The target was TsaB, a protein required for threonylcarbamoyladenosine formation in tRNA, from an unclassified Helicobacter.

Target sequence: MNTQQHKCDICLISVSSPILLGIYIDNKLIKKFESIGKTSDILPQLFSEVMNEYCINRVFYANGPGNFSALKLTHIFLQTLSIINNIELFCVDSFYFTKDDFIEAYGRIHFLKENNDIKTIKLESKQNAVFKLPFVLDATRFSNSCFPLYILPATIGV

Starting nanobody, numbered sequentially along its chain: QVQLQESGGGLVQAGDSLRLSCAASGRSISDYLVGWFRQAPGKEREFVAASGSETEYADSVKGRFTISRNNAKNTVYLQMNSLKPEDTAVYYCVASTIVADIRDIPRSSYAYWGQGTQVTVSS

The predicted pose of the binder on its target:
């Protein structure tokens, strides 16, 4: 019985809903998954699905900003996966994956990136960023020093 | 474990409109990617429409059918306009936690299906 698993790279956008995962061979997107379930339930299911068919070499992901619980769970999950399966991790901020100017934080508070600084702003109405997986994976846009980007708003009620 | 029940099918004439409803219970539909598939006699189940991060339609129904959802009523809809005899099928509602290819039948471990509702379009 001959069993072969192709090596692949993964791109993961799990900073909010929906969760997006792309499978890449030779830096080209070959398959993608989408889910609107809870991060803690979905990440193990997605990666189990991928690992049934592929050997994961590198994971490229959005390290924030985004939903704090999603960022924490993503960080813990990927660090554990990296250690267990000898997988390299690379990251970039969430604005790399969207053409929209604002990423929802909570309520009318939004994240904004200006001149490489990420900060918060309150808008008149809720704006939802649309995230998309790149068609071509460009590793030079990512860092190997990956920590969650927890961006806190200014103190409320000054 | 969401449970789905379709309604609104029936016998209509070519050119007529129908609105299918898919009532969900047990869980909120807001946690699921939702879609419609159909199966004509002697044919495989085929993609019709899906509502995920983006809305997708089969080419054969694009411009005539509209998928929508009302999360407060826990219900998914398929508005079918300008019906043709080729649209005759059993229509199935599906809810899924994960979708790999929105146009393919989701894997059974992630998907919940309704019982189906018959739509018959006469000439």

All structures and binding changes described here were predicted by computation, not observed in experiments.

The first round changed the nanobody by Asp31Leu + Ser109Pro, in CDR1 and CDR3 respectively. The starting design could not be placed reliably on the target, so the old residues had no contacts to assign. The predicted outcome for engagement of the target was a large improvement. Leu31 lay against the target's loop residues Gly37 and Lys38, and Pro109 against its helical Glu49. Less polar side chains may have suited these spots, but neither change was tested alone. Both were kept, making this design the parent, the best so far and the basis for the next change.

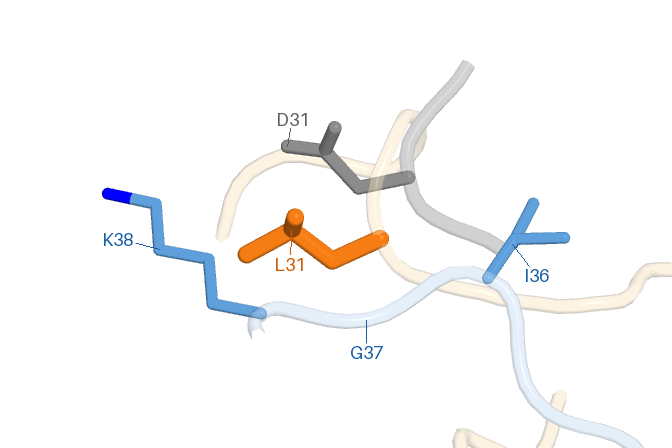
Asp31Leu beside target Ile36, Gly37 and Lys38, with the old side chain gray, the new one orange and target residues blue. These views use one predicted model apiece and draw its polar contacts as dashes; some don't hold up in repeat predictions, and the text doesn't count them.

Next came Leu33Tyr in CDR1, where the leucine had rested against the target's strand residues Glu34 and Ser35. In the prediction, this seemed to help binding. Tyr33 retained those contacts, reached target Ile36 and hydrogen-bonded to Glu34. Binder Val99 also gained contact with Glu34, while binder Ser53 lost a backbone hydrogen bond to it. Tyrosine probably fitted because it combines a broad packing surface with a hydroxyl that can donate to a carboxylate. The change was carried forward.

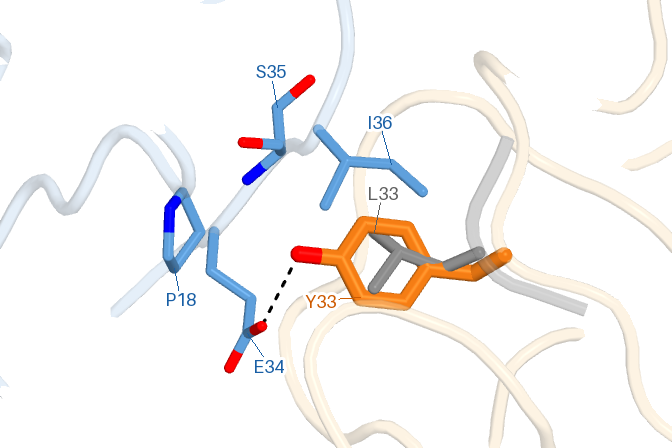
Leu33Tyr with target Pro18, Glu34, Ser35 and Ile36.

Ile98Val + Tyr110Phe altered CDR3. Ile98 had nestled among target Phe33 and the helical Ile42, Gln45 and Leu46, while Tyr110 had grazed Gln45 and Glu49. Relative to the parent, the pair made the modelled interaction weaker and was dropped. Phe110 leaned on Gln45, but Val98 held only Phe33 and Leu46. Valine is a carbon smaller than isoleucine and may have underfilled this largely hydrophobic patch, though the effects could not be separated.

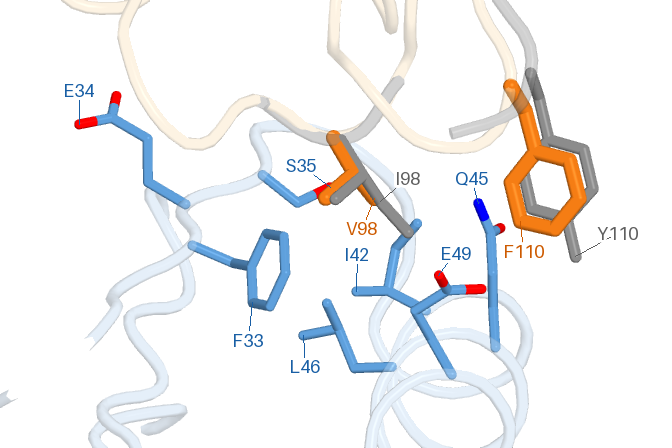
Ile98Val + Tyr110Phe with target residues including Phe33, Ile42, Gln45, Leu46 and Glu49.

Leu31Ile replaced the CDR1 leucine lying on target Gly37 and Lys38. This variant was predicted to bind about as well as the parent, which stayed in place. Ile31 still met Gly37 but no longer Lys38. Branching closer to the backbone apparently altered the side chain's reach at little cost.

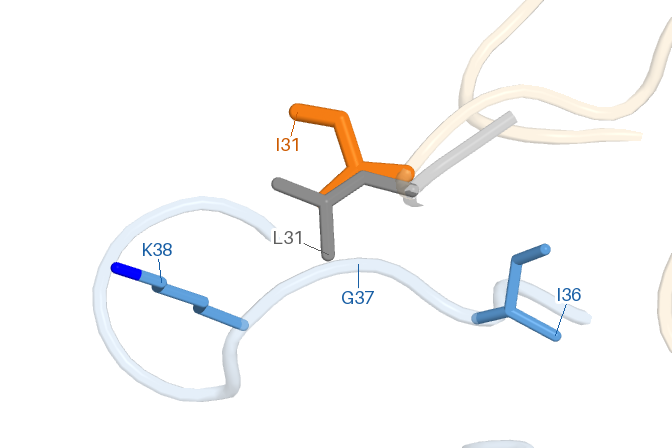
Leu31Ile beside target Ile36, Gly37 and Lys38.

Tyr33Gln removed the CDR1 ring that had covered target Glu34, Ser35 and Ile36 and hydrogen-bonded to Glu34. The computed result was a loss of binding relative to the parent, so tyrosine stayed. Gln33 bonded to the backbone of Glu34 and packed only against Ile36. Binder Ile98 also lost its packing with target Ile42, as did Val99 with Glu34. A hydrogen bond without the ring's breadth seemed a poor substitute.

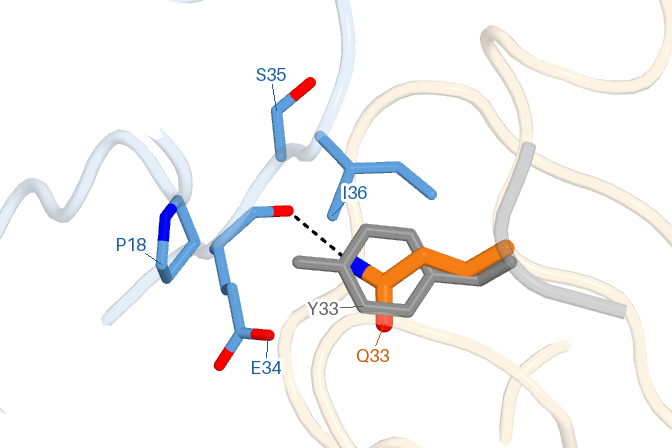
Tyr33Gln with target Pro18, Glu34, Ser35 and Ile36.

Tyr33Phe + Val99Leu changed that same tyrosine along with a CDR3 valine that had touched target Glu34 and shared a backbone-to-backbone hydrogen bond with it. The outcome for predicted engagement was a large loss, and the pair was discarded. No dependable bound arrangement emerged. Phenylalanine lacks the hydroxyl for bonding to Glu34, but the larger leucine could also have been responsible.

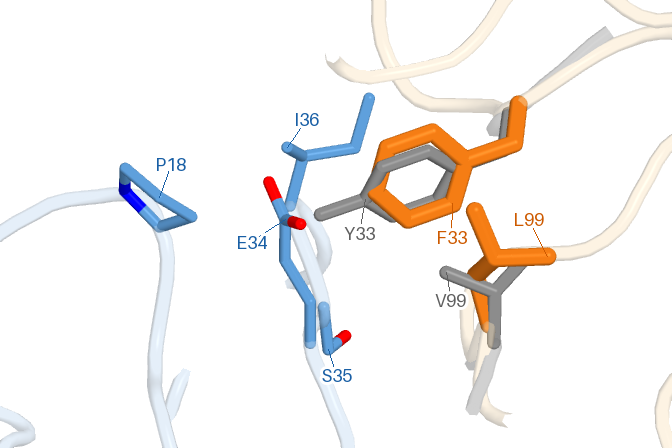
Tyr33Phe + Val99Leu with target Pro18, Glu34, Ser35 and Ile36.

In Ser30Gly + Leu31Lys, both in CDR1, the serine had only brushed target Ile36, while the leucine had covered Gly37 and Lys38. The pair seemed to hurt modelled binding badly and was not kept. Gly30 remained marginal, and Lys31 merely skimmed Ile36 and Gly37. Lost packing, a positive charge near target Lys38 and a loop loosened by glycine were all plausible causes.

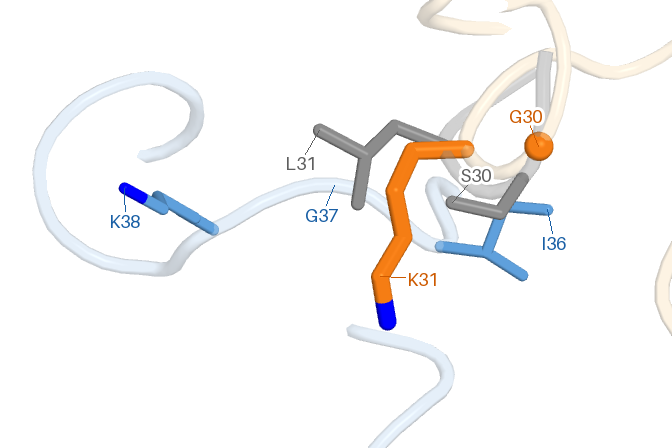
Ser30Gly + Leu31Lys beside target Ile36, Gly37 and Lys38.

Tyr32Lys replaced a CDR1 residue in only glancing contact with target Ile36. Relative to the parent, it made the predicted interaction far weaker and was rejected. The nanobody no longer had a well-defined position on the target. So faint an original contact did not explain this; perhaps lysine disturbed the loop between binder Leu31 and Tyr33.

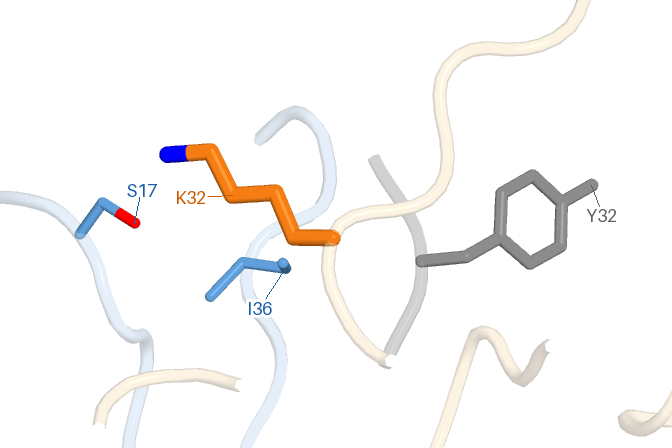
Tyr32Lys laid onto the parent's pose, with target Ser17 and Ile36.

Tyr33Lys exchanged the CDR1 tyrosine spanning target Glu34 to Ile36 for a flexible, positively charged side chain. This variant was expected to bind far worse, and the parent stood. Its contacts could not be assigned with confidence. Although lysine can pair with glutamate, opposite charge apparently could not replace the shape and hydrogen bonding of tyrosine.

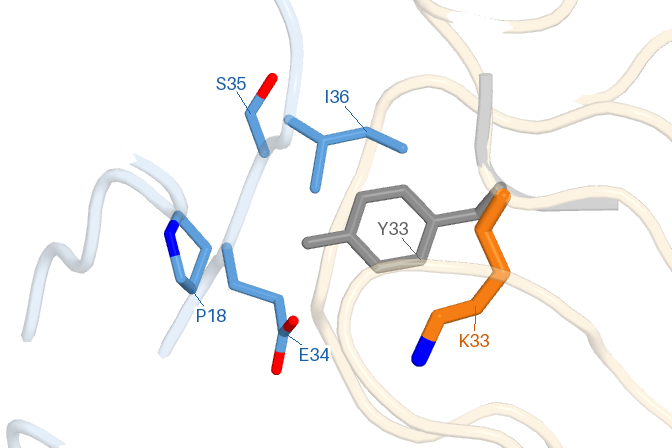
Tyr33Lys laid onto the parent's pose, with target Pro18, Glu34, Ser35 and Ile36.

Tyr32Gly + Tyr33Lys replaced both CDR1 tyrosines, the first at the fringe of target Ile36 and the second bonded to Glu34. The computed result was a large loss of binding, with no trustworthy placement, and neither change was retained. Tyr33Lys had done as much alone, so the round revealed little about glycine at position 32.

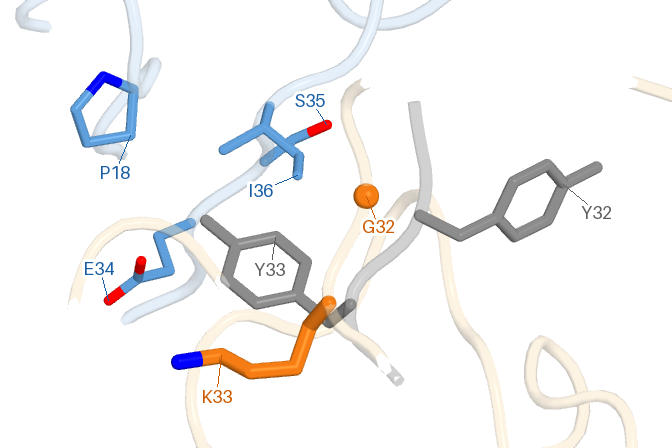
Tyr32Gly + Tyr33Lys laid onto the parent's pose, with target Pro18, Glu34, Ser35 and Ile36.

Ile98Val + Tyr110Arg returned to CDR3, where the isoleucine had bridged target Phe33 and the helix, and the tyrosine had lightly met Gln45 and Glu49. The predicted outcome for engagement was a loss, leaving the parent unchanged. Val98 again gave up Ile42 and Gln45. Arg110 only grazed Gln45 and formed no salt bridge with Glu49. Similar results with different residues at position 110 cast suspicion on the shared valine, without isolating it.

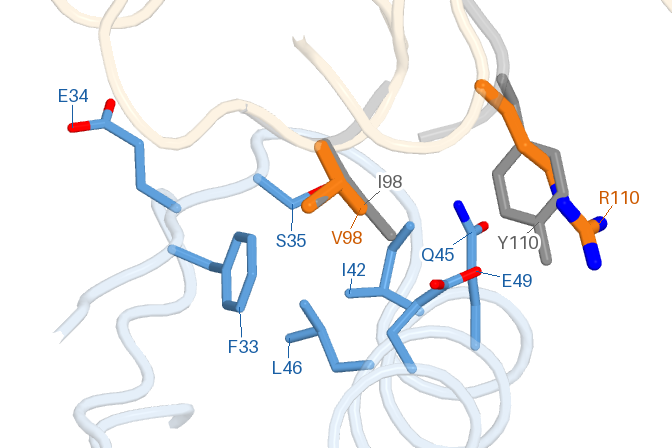
Ile98Val + Tyr110Arg with target residues including Phe33, Ile42, Gln45, Leu46 and Glu49.

Thr97Val + Ile98Val altered the same isoleucine and its CDR3 neighbor, which had made a backbone hydrogen bond to target Ser35. Together they seemed to hurt computed binding severely and were set aside. Val97 kept that bond and touched target Ile42, while Val98 once more held only Phe33 and Leu46. The steeper fall hinted that threonine's hydroxyl mattered, though these contacts did not account for it.

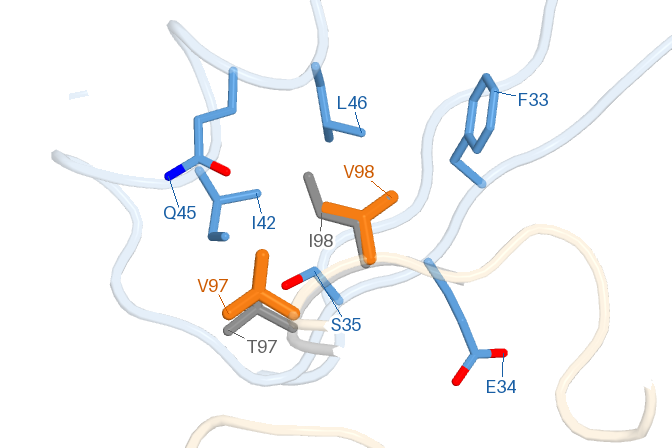
Thr97Val + Ile98Val with target residues including Phe33, Ser35, Ile42, Gln45 and Leu46.

Tyr33Asp put a short acidic residue in place of the CDR1 ring lying along target Glu34, Ser35 and Ile36. Compared with the parent, it made the modelled interaction much weaker and was dropped. No reliable complex was obtained. Aspartate probably both forfeited the ring's packing and repelled Glu34.

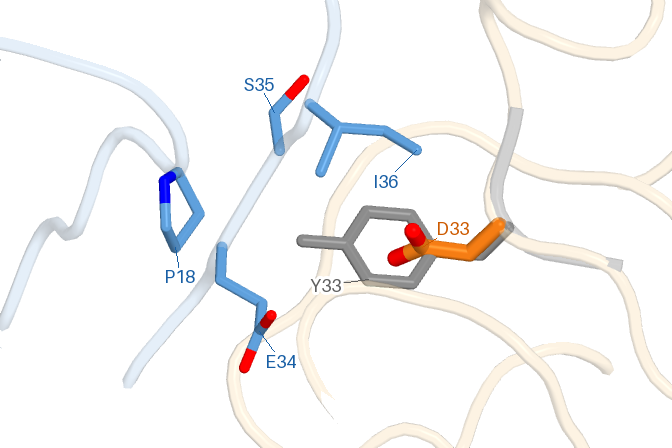
Tyr33Asp laid onto the parent's pose, with target Pro18, Glu34, Ser35 and Ile36.

Leu31Met + Val99Tyr changed the CDR1 contact with target Gly37 and Lys38 and the CDR3 contact with Glu34. This variant was predicted to bind far worse and went no further. Tyr99 preserved valine's backbone bond and packing, but Met31 only brushed target Ile36, and binder Pro109 lost contact with target Phe33. The lost packing offered a likely reason, although it could not be pinned on either change.

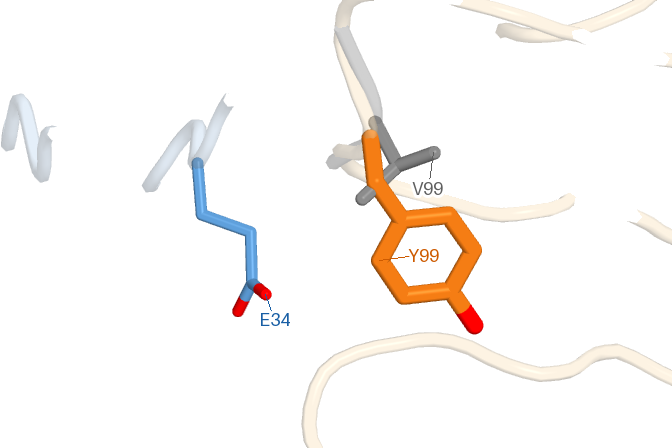
Val99Tyr beside target Glu34.

Tyr32Ile revisited the CDR1 tyrosine that had scarcely reached target Ile36. The computed result for binding was a gain over the parent, and this design became the new parent. Ile32 itself still hardly touched Ile36, but neighboring Tyr33 gained a hydrogen bond to that residue's backbone. The benefit may have been indirect, with the branched hydrophobic side chain settling the loop in a way lysine had not.

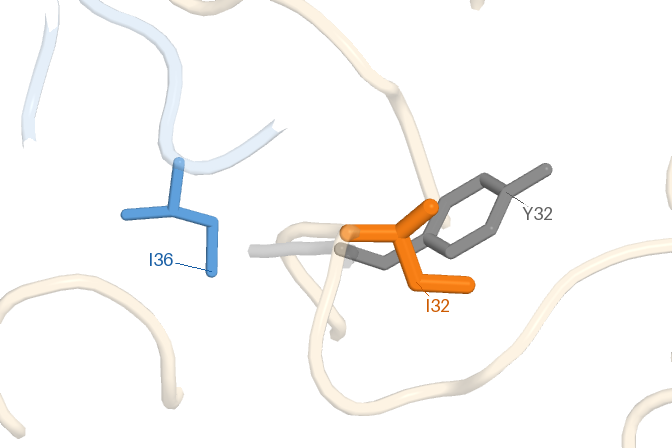
Tyr32Ile beside target Ile36.

Gly52Arg introduced a long side chain in CDR2, where glycine had made slight contact with target Ile36. The outcome for modelled engagement was a large loss, so glycine stayed. Arg52 formed a salt bridge with target Glu34, while binder Ser53 lost its hydrogen bond there. Arginine may have crowded a glutamate already well supplied with partners, costing more than the charge pair returned.

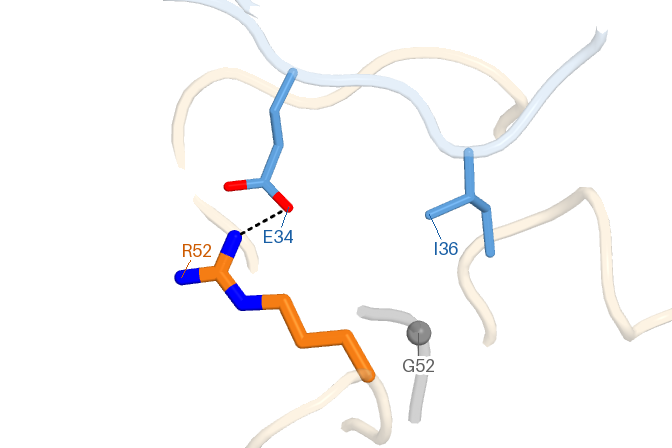
Gly52Arg with target Glu34 and Ile36.

Ala100Leu enlarged a CDR3 residue that had sat against target Phe33. It seemed to hurt predicted binding and was not adopted. Leu100 kept that contact and added target Lys31, so the contacts alone did not explain the decline. The extra bulk may have strained the fit beside the target's strand.

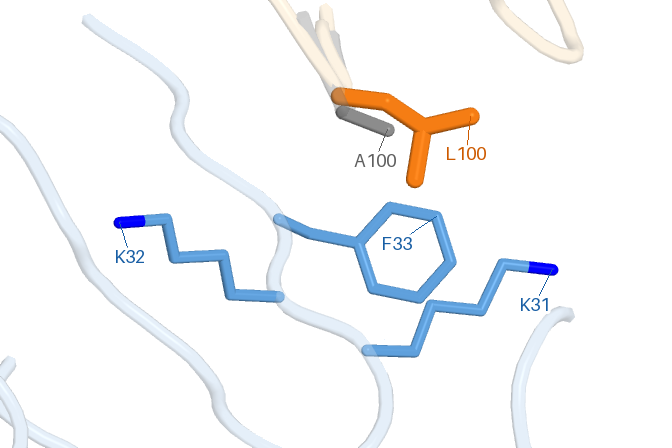
Ala100Leu with target Lys31, Lys32 and Phe33.

Val99Pro replaced the CDR3 valine that had rested on target Glu34 and paired with its backbone. Relative to the parent, it made the predicted interaction far weaker and was rejected. The variant could not be positioned with confidence. Proline has no backbone amide hydrogen and restricts the chain's shape, either of which could have broken that pairing.

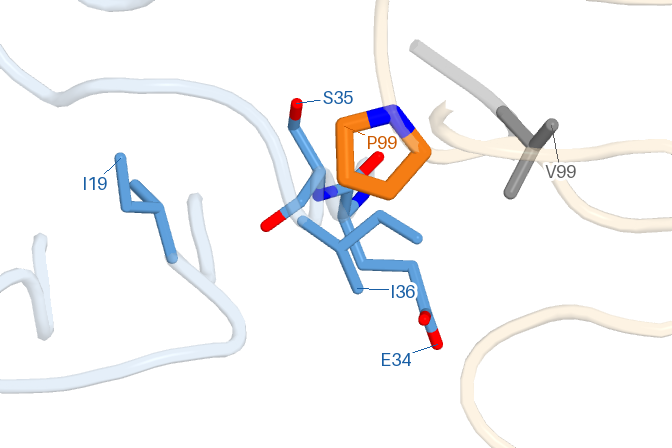
Val99Pro laid onto the parent's pose, with target Ile19, Glu34, Ser35 and Ile36.

The best design overall carried Asp31Leu + Tyr32Ile + Leu33Tyr + Ser109Pro. It was predicted to bind far better than the starting nanobody, with a confidently modelled interface.

Final sequence: QVQLQESGGGLVQAGDSLRLSCAASGRSISLIYVGWFRQAPGKEREFVAASGSETEYADSVKGRFTISRNNAKNTVYLQMNSLKPEDTAVYYCVASTIVADIRDIPRSPYAYWGQGTQVTVSS

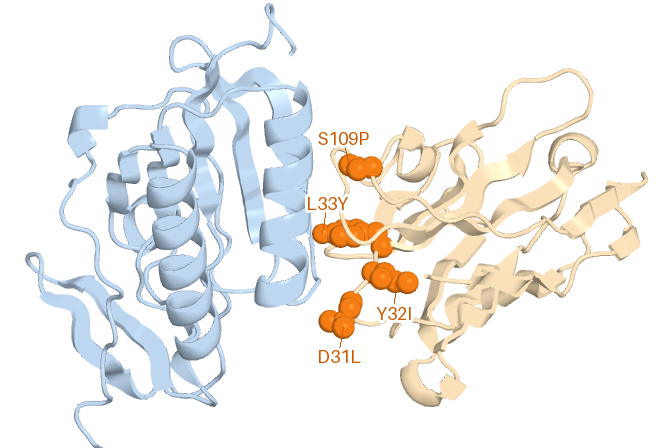
The whole final complex, with the target pale blue, the binder pale orange and side chains that differ from the start as orange spheres.

The predictions favored a binder that gripped the target from Phe33 to Lys38 and covered the adjoining helix. Target Glu34 was the hub, hydrogen-bonded by binder Tyr33, Ser53 and the backbone of Val99. In CDR1, they favored tyrosine at 33, with both ring and hydroxyl, leucine or isoleucine at 31, and isoleucine at 32, probably as loop support. Binder Arg27 formed a salt bridge with target Asp41 but was never varied.

In CDR3, the preferred design had hydrophobic Ile98 against target Phe33, Gln45 and Leu46, polar Thr97 bonded to Ser35 and Gln45, and small Ala100 on Phe33. Binder Pro109 rested on target Phe33 and Glu49, and Tyr110 on Gln45.

The predictions argued against charged residues or glutamine at binder position 33, lysine at 32, arginine at 52, proline at 99 and leucine at 100. Every pair containing valine at 98 also fared worse. On this surface, they favored snug packing and intact hydrogen bonds around target Glu34 over added charge.